# Editing a minibinder against a Bathyarchaeota CN hydrolase domain-containing protein

The target is a CN hydrolase domain-containing protein from Candidatus Bathyarchaeota.

Target sequence: MTRRWQGKSMQVSLIHMQISESPDKNLKTAEQMLYKAADLGSKFICLPEYFAFPASVEDNEQIEDIAEQTHQPAVKLLKRVSKDIDAYVVGGTVFEKFRGRYYNTCLFLKSGKVLGKFRKMHLTDWEKKVGLQVGSTFKIFETEFCRAGILICADVFYPRTVRRLASLGAEVVFLPVSASRTHPHVQGHPLTTKRAENNKVFILKNGNTRSNSRGGNSAIISPWGILNQAKDEMNTKIISADLDITKLRKHRQASK

Starting binder sequence: MKFDSIKELLDFAKTGLFTEDDIVNLKMQLIEFLKKEKGGDLRSPEFTKKYMELHDFIDKKFA

Structure prediction before any mutation:
Amino acid sequence: MTRRWQGKSMQVSLIHMQISESPDKNLKTAEQMLYKAADLGSKFICLPEYFAFPASVEDNEQIEDIAEQTHQPAVKLLKRVSKDIDAYVVGGTVFEKFRGRYYNTCLFLKSGKVLGKFRKMHLTDWEKKVGLQVGSTFKIFETEFCRAGILICADVFYPRTVRRLASLGAEVVFLPVSASRTHPHVQGHPLTTKRAENNKVFILKNGNTRSNSRGGNSAIISPWGILNQAKDEMNTKIISADLDITKLRKHRQASK
Amino acid sequence: MKFDSIKELLDFAKTGLFTEDDIVNLKMQLIEFLKKEKGGDLRSPEFTKKYMELHDFIDKKFA
């Protein structure tokens, strides 16, 4: 073990982001909101699944042009902002091209550097139709604050995903999602709450919103309940909470 | 595989004859049924129960 945590109050933020049809506007919104969240004192800041894509991206039968148009600009923006702020950036998702194949990929960044990535392991029907490939590797990101993991949207439907991350030591699981794939509008985030309770982890579910539809109700979820959430918010909004990692660690010890 | 109702979908899920490949499809169909029956405003405890019933079957099978 190369690092030890004493448990600190740490602020996390989710960018509950209204998605437009313009990739350039989406990138500008993400940039502005990342800086604002850092100014609030957040140590981890998350973006939604597909954050750079047009709101109508799932109407397409081909994704090559959109993937190539948005990937380089998104990575460049994420690196630039992460160099300027004192926070970890969980970069939502864009489509990564690697050796001729496309993945739904979330980058994890600090100080201008990509520290690692996670590729979505469980694809939707649309993602399969447009030819995305699945990821195969769970990742733990060691930080001075906590051990973090990443899952993407539908990954949370599978009980083994959060369980595997927790068994590997994850304390905080980031979960970018897209509103177009949001489960029913139900009180309390019943599945995600169950995952957080059963595996004794925080789950940070970063949805998005649209001007003409309900949002994905971004939420910061602890093993003991929801700390904060967007509810029916249709405008871009920062959703923040302080995470008590010491309380989590004591909770895990008490369950031995 | 397509279902005509929430009941039909949940009855199938209870049998355990679905695979991991079916999970996203089952989940998405249930969501669409819930949206359709209430115009997308699903605050009733009855629908929350049905939503979690599917996931209880999934979690039981793939524990």

Every structure and binding outcome here is a computer prediction, not a measurement.

## 1. M28N

Q: Is predicted binding gained or reduced with M28N?

A: Gained. In the binder's second helix, Met28 only grazes the target's Arg181, whereas Asn28 hydrogen-bonds to the target's Asp125. A short amide probably suits this polar spot better than a long hydrophobic chain. The mutant becomes the working design.

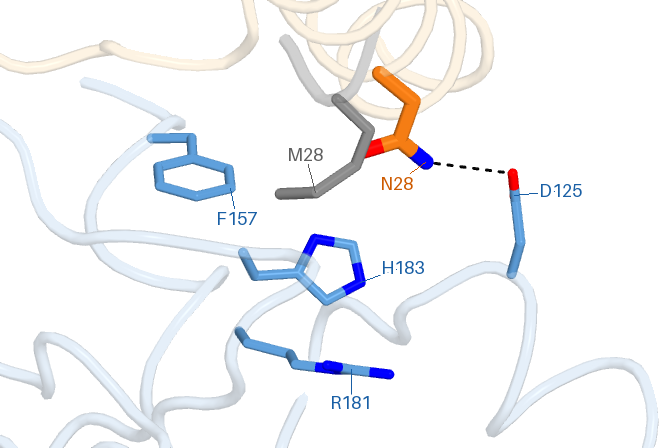
M28N near Asp125 and Arg181, with the old side chain gray, the new one orange and target residues blue. Dashes in these pictures mark polar contacts in a single prediction; the text counts only contacts that most of the models share.

## 2. V24L/R43Q/Y51F

Q: Is this mutant predicted to bind the target more strongly?

A: Yes, it appears so. In the binder's second helix, Leu24 reaches the target's Phe157, where valine made only glancing contacts nearby. Loop residue Gln43 stays against the target's Gln187, giving up arginine's salt bridge to Asp232 but also its likely repulsion from Arg214. In the third helix, Phe51 keeps the target's Leu191 and trades Val186 and Pro190 for His183, Pro184 and His185.

Although the binder's Glu20 loses a backbone hydrogen bond to the target's Tyr158, all three edits carry forward, with the credit undivided.

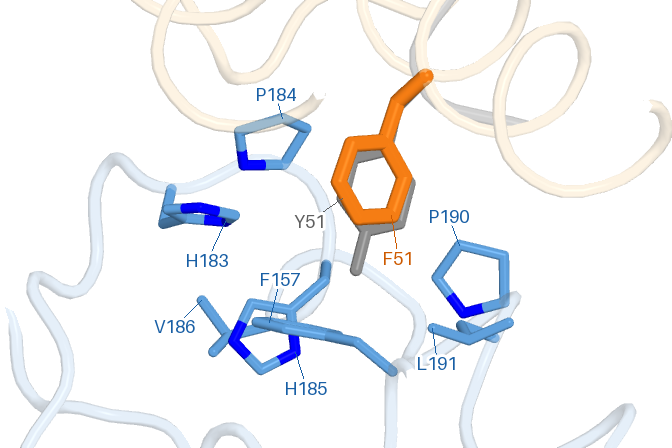
Y51F among target residues His183, Pro184, His185 and Leu191.

## 3. N28F/I31V/F51W

Q: Is the binder improved by N28F/I31V/F51W?

A: It appears not; predicted binding worsens. Phe28 cannot hydrogen-bond to the target's Asp125, and Val31, in the same helix, loosens isoleucine's packing on His183 and Pro184. Bulky Trp51 leaves phenylalanine's partners for the target's Phe157. These losses may outweigh a new hydrogen bond from the binder's Gln43 to the target's His185. The working design stays.

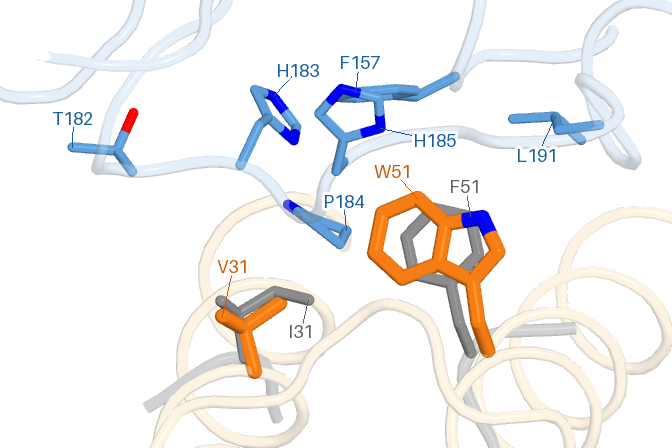
F51W and I31V near target residues Phe157, His183 and Pro184.

## 4. I23R/L24V/Q43M

Q: Is this mutant worth pursuing for binding?

A: No, it is predicted to bind far worse, and its position on the target is uncertain. In the working design, Ile23 and Leu24 rest on the target's Tyr158 and Phe157, and Gln43 on Gln187. Charging one hydrophobic residue and shortening its neighbour could undo the aromatic packing, though Met43 may contribute.

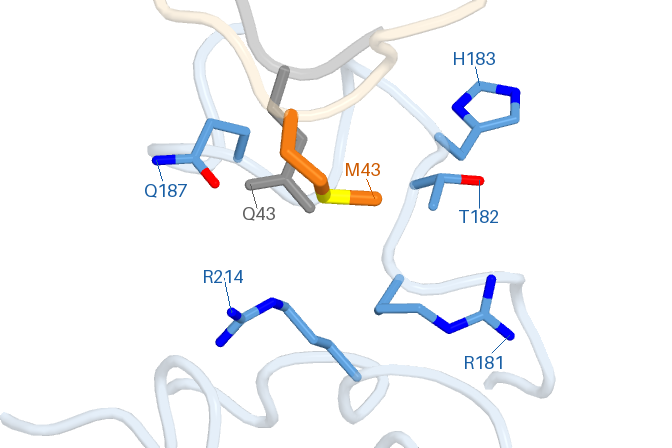
Q43M laid onto the earlier pose, near target residues Gln187 and Arg214.

## 5. Q43E/E53K

Q: Does Q43E/E53K hurt the binder's predicted binding?

A: Yes, it hurts. Glu43 keeps the contact with the target's Gln187 and adds a salt bridge to Arg214, while position 53, in the third helix, has no lasting target contact with either charge. The contacts do not explain the decline, and both edits are dropped.

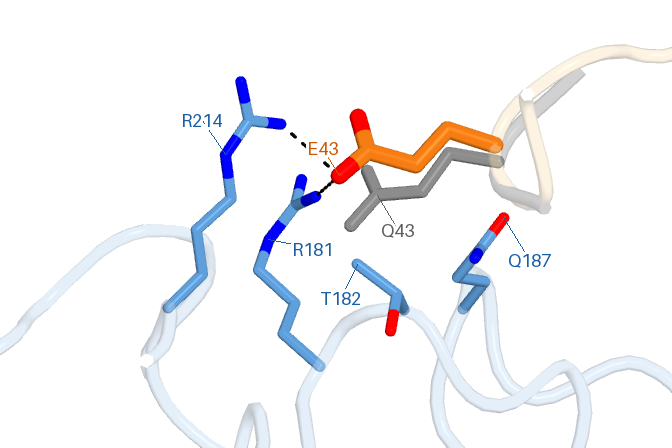
Q43E beside target residues Gln187 and Arg214.

## 6. N28H/M52Y

Q: Is modelled binding gained or reduced with N28H/M52Y?

A: Greatly reduced, with no reliable placement of the binder. The edits replace Asn28, which bonds to the target's Asp125, and third-helix Met52, which lies against Pro190 and Leu191. Rigid rings may fit poorly where an amide and a flexible chain sit, but either edit could be responsible.

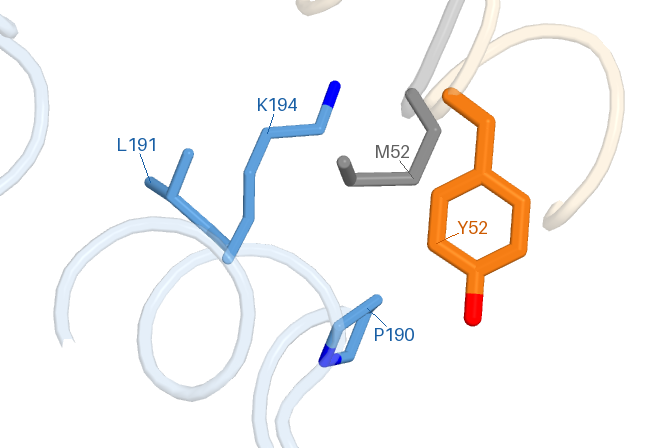
M52Y near target residues Pro190, Leu191 and Lys194.

## 7. E20Q/K27H/A63P

Q: Is this mutant predicted to bind more strongly?

A: No, it appears comparable. In the second helix, Gln20 swaps glutamate's salt bridge to the target's Arg160 for a hydrogen bond, and His27 lies on Phe157 as lysine does. Terminal Pro63 adds a backbone hydrogen bond to the target's Arg163, and the binder's Leu42 gains packing on His183. Gains and losses may cancel, and the working design stays.

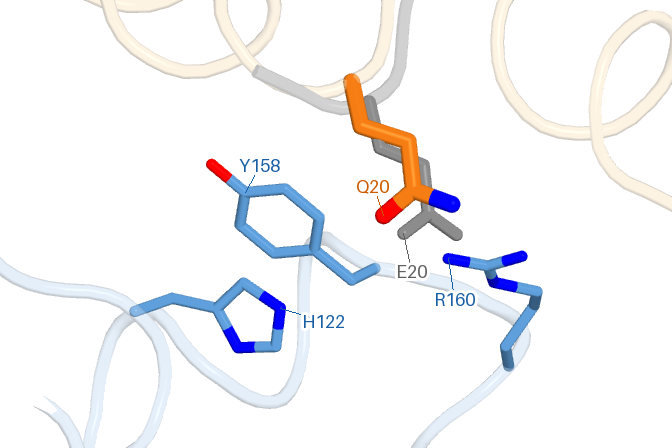
E20Q near target residues Tyr158 and Arg160.

## 8. Q43E/D56N

Q: Is the binder improved by Q43E/D56N?

A: It appears not; predicted binding worsens sharply. Neutral Asn56, in the third helix, loses aspartate's salt bridge to the target's Lys194. The binder shifts: Glu43 moves from Gln187 to the target's Pro159 and Arg163, while Ile31 and Phe51 lose the target's Pro184. Mutant 5 carries Glu43 without this shift, which hints that Asp56 helps anchor the binder.

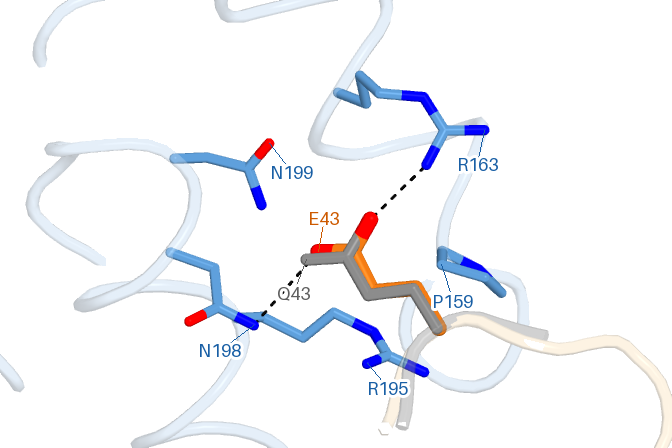
Q43E near target residues Pro159 and Arg163, with the old binder laid onto the new pose.

## 9. K27R/H55K/A63F

Q: Is this mutant worth pursuing for binding?

A: No, its predicted binding is far worse, and no dependable pose emerges. Originally, Lys27 and third-helix His55 both meet the target's Phe157, His55 also meets Leu191, and Ala63 brushes Arg163. Lys55 would bring positive charge to a hydrophobic patch near the target's Lys194 and Arg195, a plausible cost that cannot be separated from the other edits.

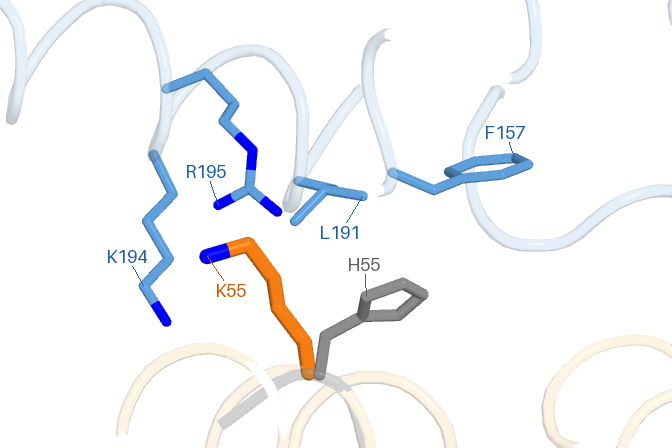
H55K laid onto the earlier pose, near target residues Phe157, Leu191, Lys194 and Arg195.

## 10. D59A

Q: Does D59A hurt predicted binding?

A: Yes, severely, leaving the binder without a convincing pose. Asp59, in the third helix, touches the target's Pro159 and forms salt bridges with Lys194 and Arg195. Alanine cannot pair with either charge. Because this edit stands alone, it is the clearest evidence that this basic patch needs an acidic partner.

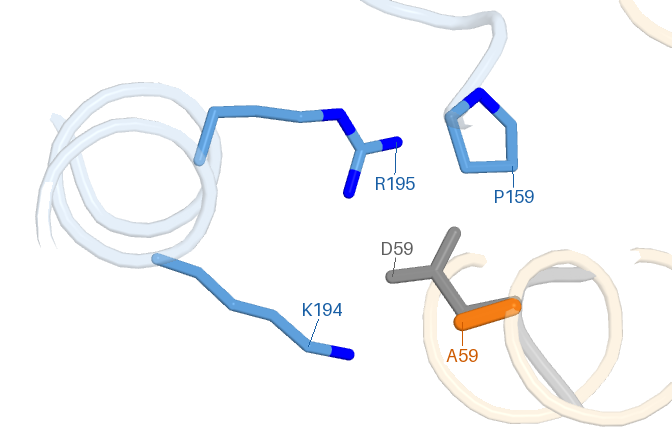
D59A laid onto the earlier pose, near target residues Pro159, Lys194 and Arg195.

## 11. E20M/K27I/D59I

Q: Is predicted binding gained or reduced with E20M/K27I/D59I?

A: Heavily reduced, and again the placement is unresolved. Hydrophobic residues replace Glu20, which pairs with the target's Arg160, Lys27, which lies on Phe157, and Asp59. Given mutant 10, losing Asp59's salt bridges could be enough, so little can be inferred about the other two edits.

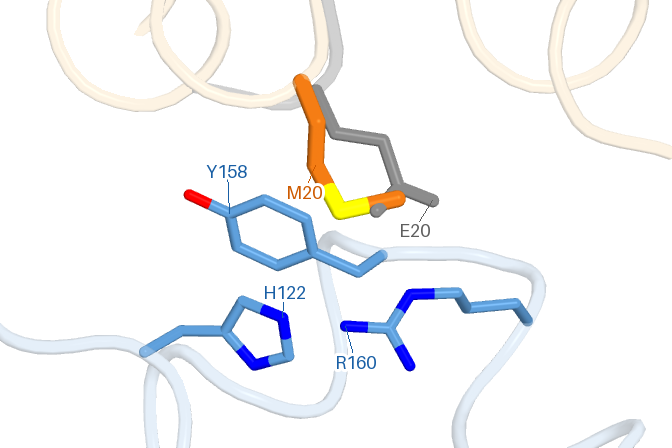
E20M laid onto the earlier pose, near target residues Tyr158 and Arg160.

## 12. L42F

Q: Is the L42F mutant predicted to bind more strongly?

A: No, it appears about the same. Leu42, in the binder's loop, skims the target's Thr182 and Pro184, while Phe42 settles against Pro184. Aromatic rings often stack well on proline, but here the contact seems to add little. Leucine stays.

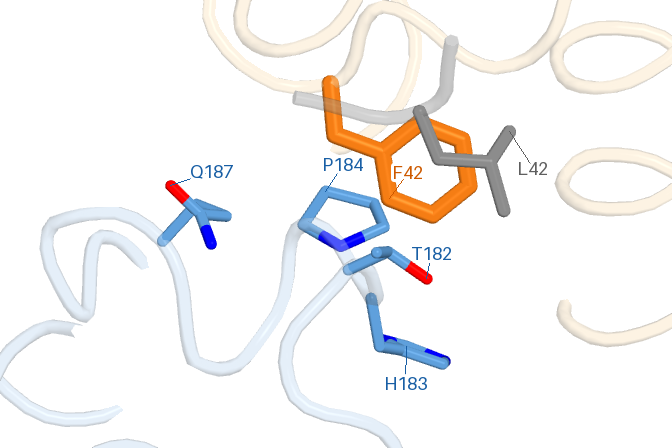
L42F near target residues Thr182 and Pro184.

## 13. I23T/L42M

Q: Is the binder improved by I23T/L42M?

A: It appears not; modelled binding weakens. Thr23 still meets the target's Tyr158, but offers less hydrophobic surface than isoleucine. Met42 lies on the target's Pro184, as Phe42 does harmlessly in mutant 12. That makes Thr23 the likelier cause, though it is not tested alone.

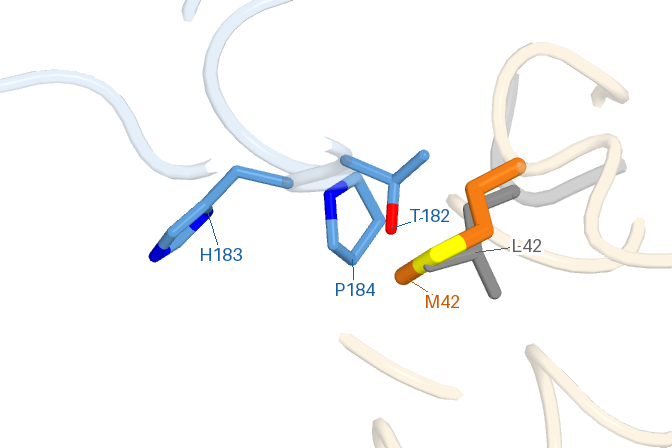
L42M near target residues Thr182, His183 and Pro184.

## 14. L42K/Q43R/F51L

Q: Is this mutant worth pursuing for binding?

A: No, it is expected to bind much worse. Lys42 loses leucine's light contacts, and Arg43 touches the target's Thr182 and Gln187. Leu51 keeps the target's Pro184 and His185 but loses His183 and Leu191. Thinner packing and added positive charge near the target's Arg181 and Arg214 may both contribute.

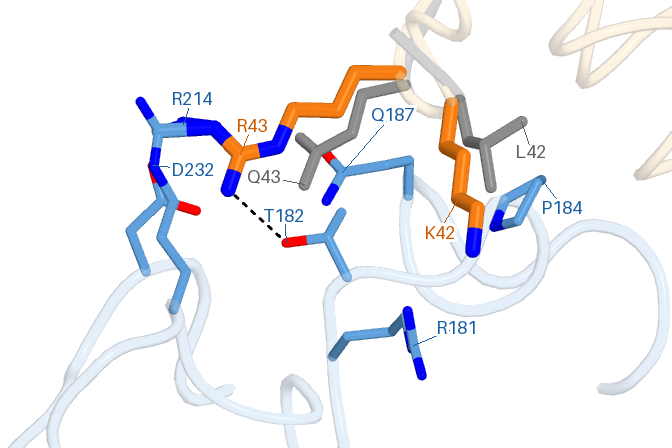
Q43R and L42K near target residues Thr182, Gln187 and Arg214.

## 15. I31V/H55F

Q: Does I31V/H55F hurt predicted binding?

A: No, it helps. Phe55 meets the target's Phe157 and Leu191 just as histidine does, but a nonpolar ring probably suits them better. Val31 keeps the target's His183 and releases Pro184, and the binder's Asp59 loses its packing on Pro159. Phe55 is the more plausible source of the gain, though neither edit is isolated. Both enter the working design.

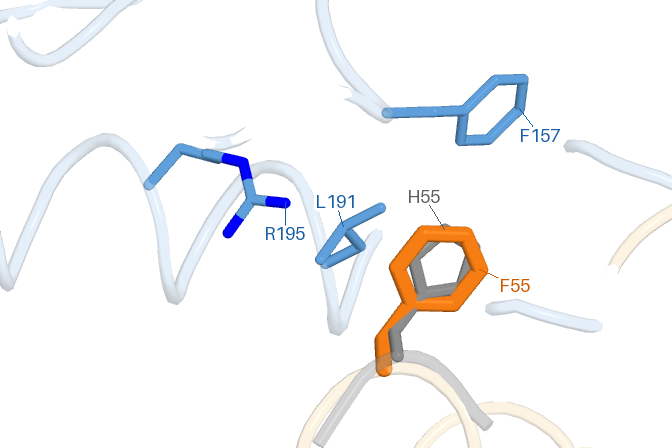
H55F near target residues Phe157, Leu191 and Arg195.

## 16. F33L/L34H/K50F

Q: Is predicted binding gained or reduced with F33L/L34H/K50F?

A: Gained. Positions 33 and 34, in the second helix, and 50, in the third, make no stable target contact before or after. Elsewhere, the binder's Ile23 gains the target's Phe157 and Leu42 loses Thr182. The helices may settle differently, but the contacts give no clear explanation. All three edits carry forward.

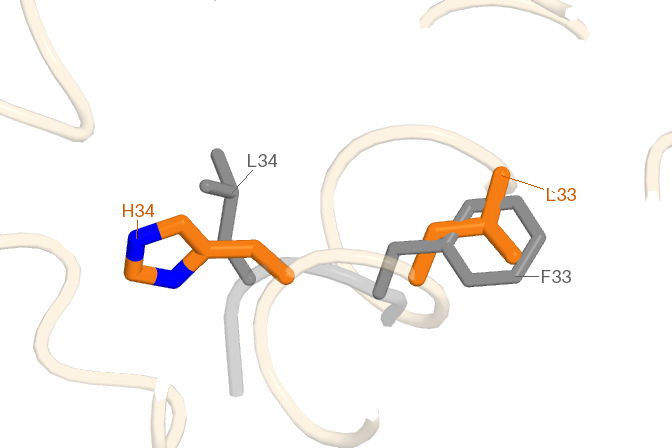
L34H and F33L, with no target residue close enough to be drawn.

## 17. Q43I

Q: Is the Q43I mutant predicted to bind more strongly?

A: No, it appears comparable. Gln43 now only brushes the target's His185, Gln187 and Arg214. Ile43 sits more closely against His185 and Arg214, but the binder's Ile23 loses the target's Phe157, perhaps offsetting that. Glutamine stays.

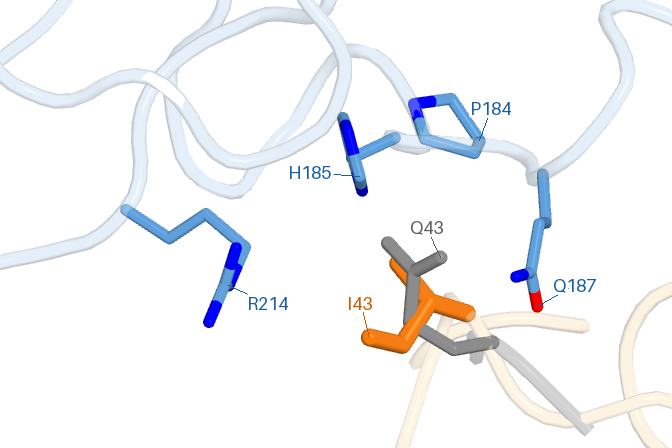
Q43I near target residues His185, Gln187 and Arg214.

## What this target wants

The best design is mutant 16, carrying V24L/M28N/I31V/F33L/L34H/R43Q/K50F/Y51F/H55F. It is predicted to bind far better than the start, with a confidently modelled interface.

Final binder sequence: MKFDSIKELLDFAKTGLFTEDDILNLKNQLVELHKKEKGGDLQSPEFTKFFMELFDFIDKKFA

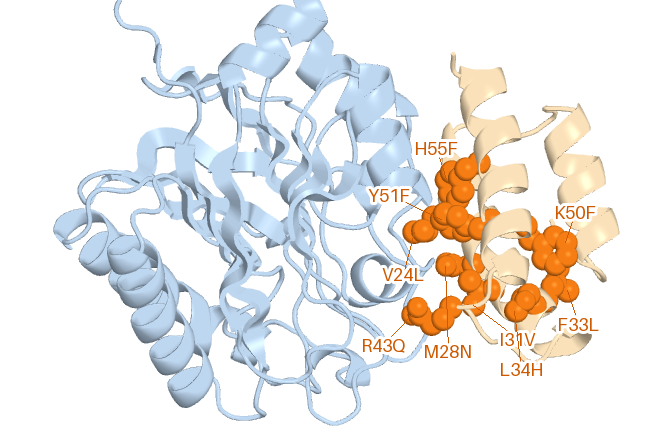
The final complex, with the target pale blue, the binder pale orange and side chains that differ from the start as orange spheres.

The predictions favor hydrophobic cover for the target's Phe157 and Tyr158, supplied by the binder's Ile23, Leu24, Phe55 and the stem of Lys27. Along the third helix, Phe47, Thr48, Phe51 and Met52 cover the target's Val186, Pro190 and Leu191, while Ile58 and Phe62 meet Pro159.

They also favor acids opposite the target's basic residues: above all Asp59 against Lys194 and Arg195, and probably Asp56 against Lys194. Glu20 pairs with the target's Arg160, though glutamine appears tolerable there. Asn28 helps when introduced, but its bond to the target's Asp125 is not among the final contacts.

The predictions argue against removing the acid at binder position 59. More tentatively, since the edits come in groups, they disfavor polar residues at 23, lysine at 55, charges at 43, and tryptophan or leucine in place of Phe51. Extra packing from loop positions 42 and 43 brings no predicted gain by itself.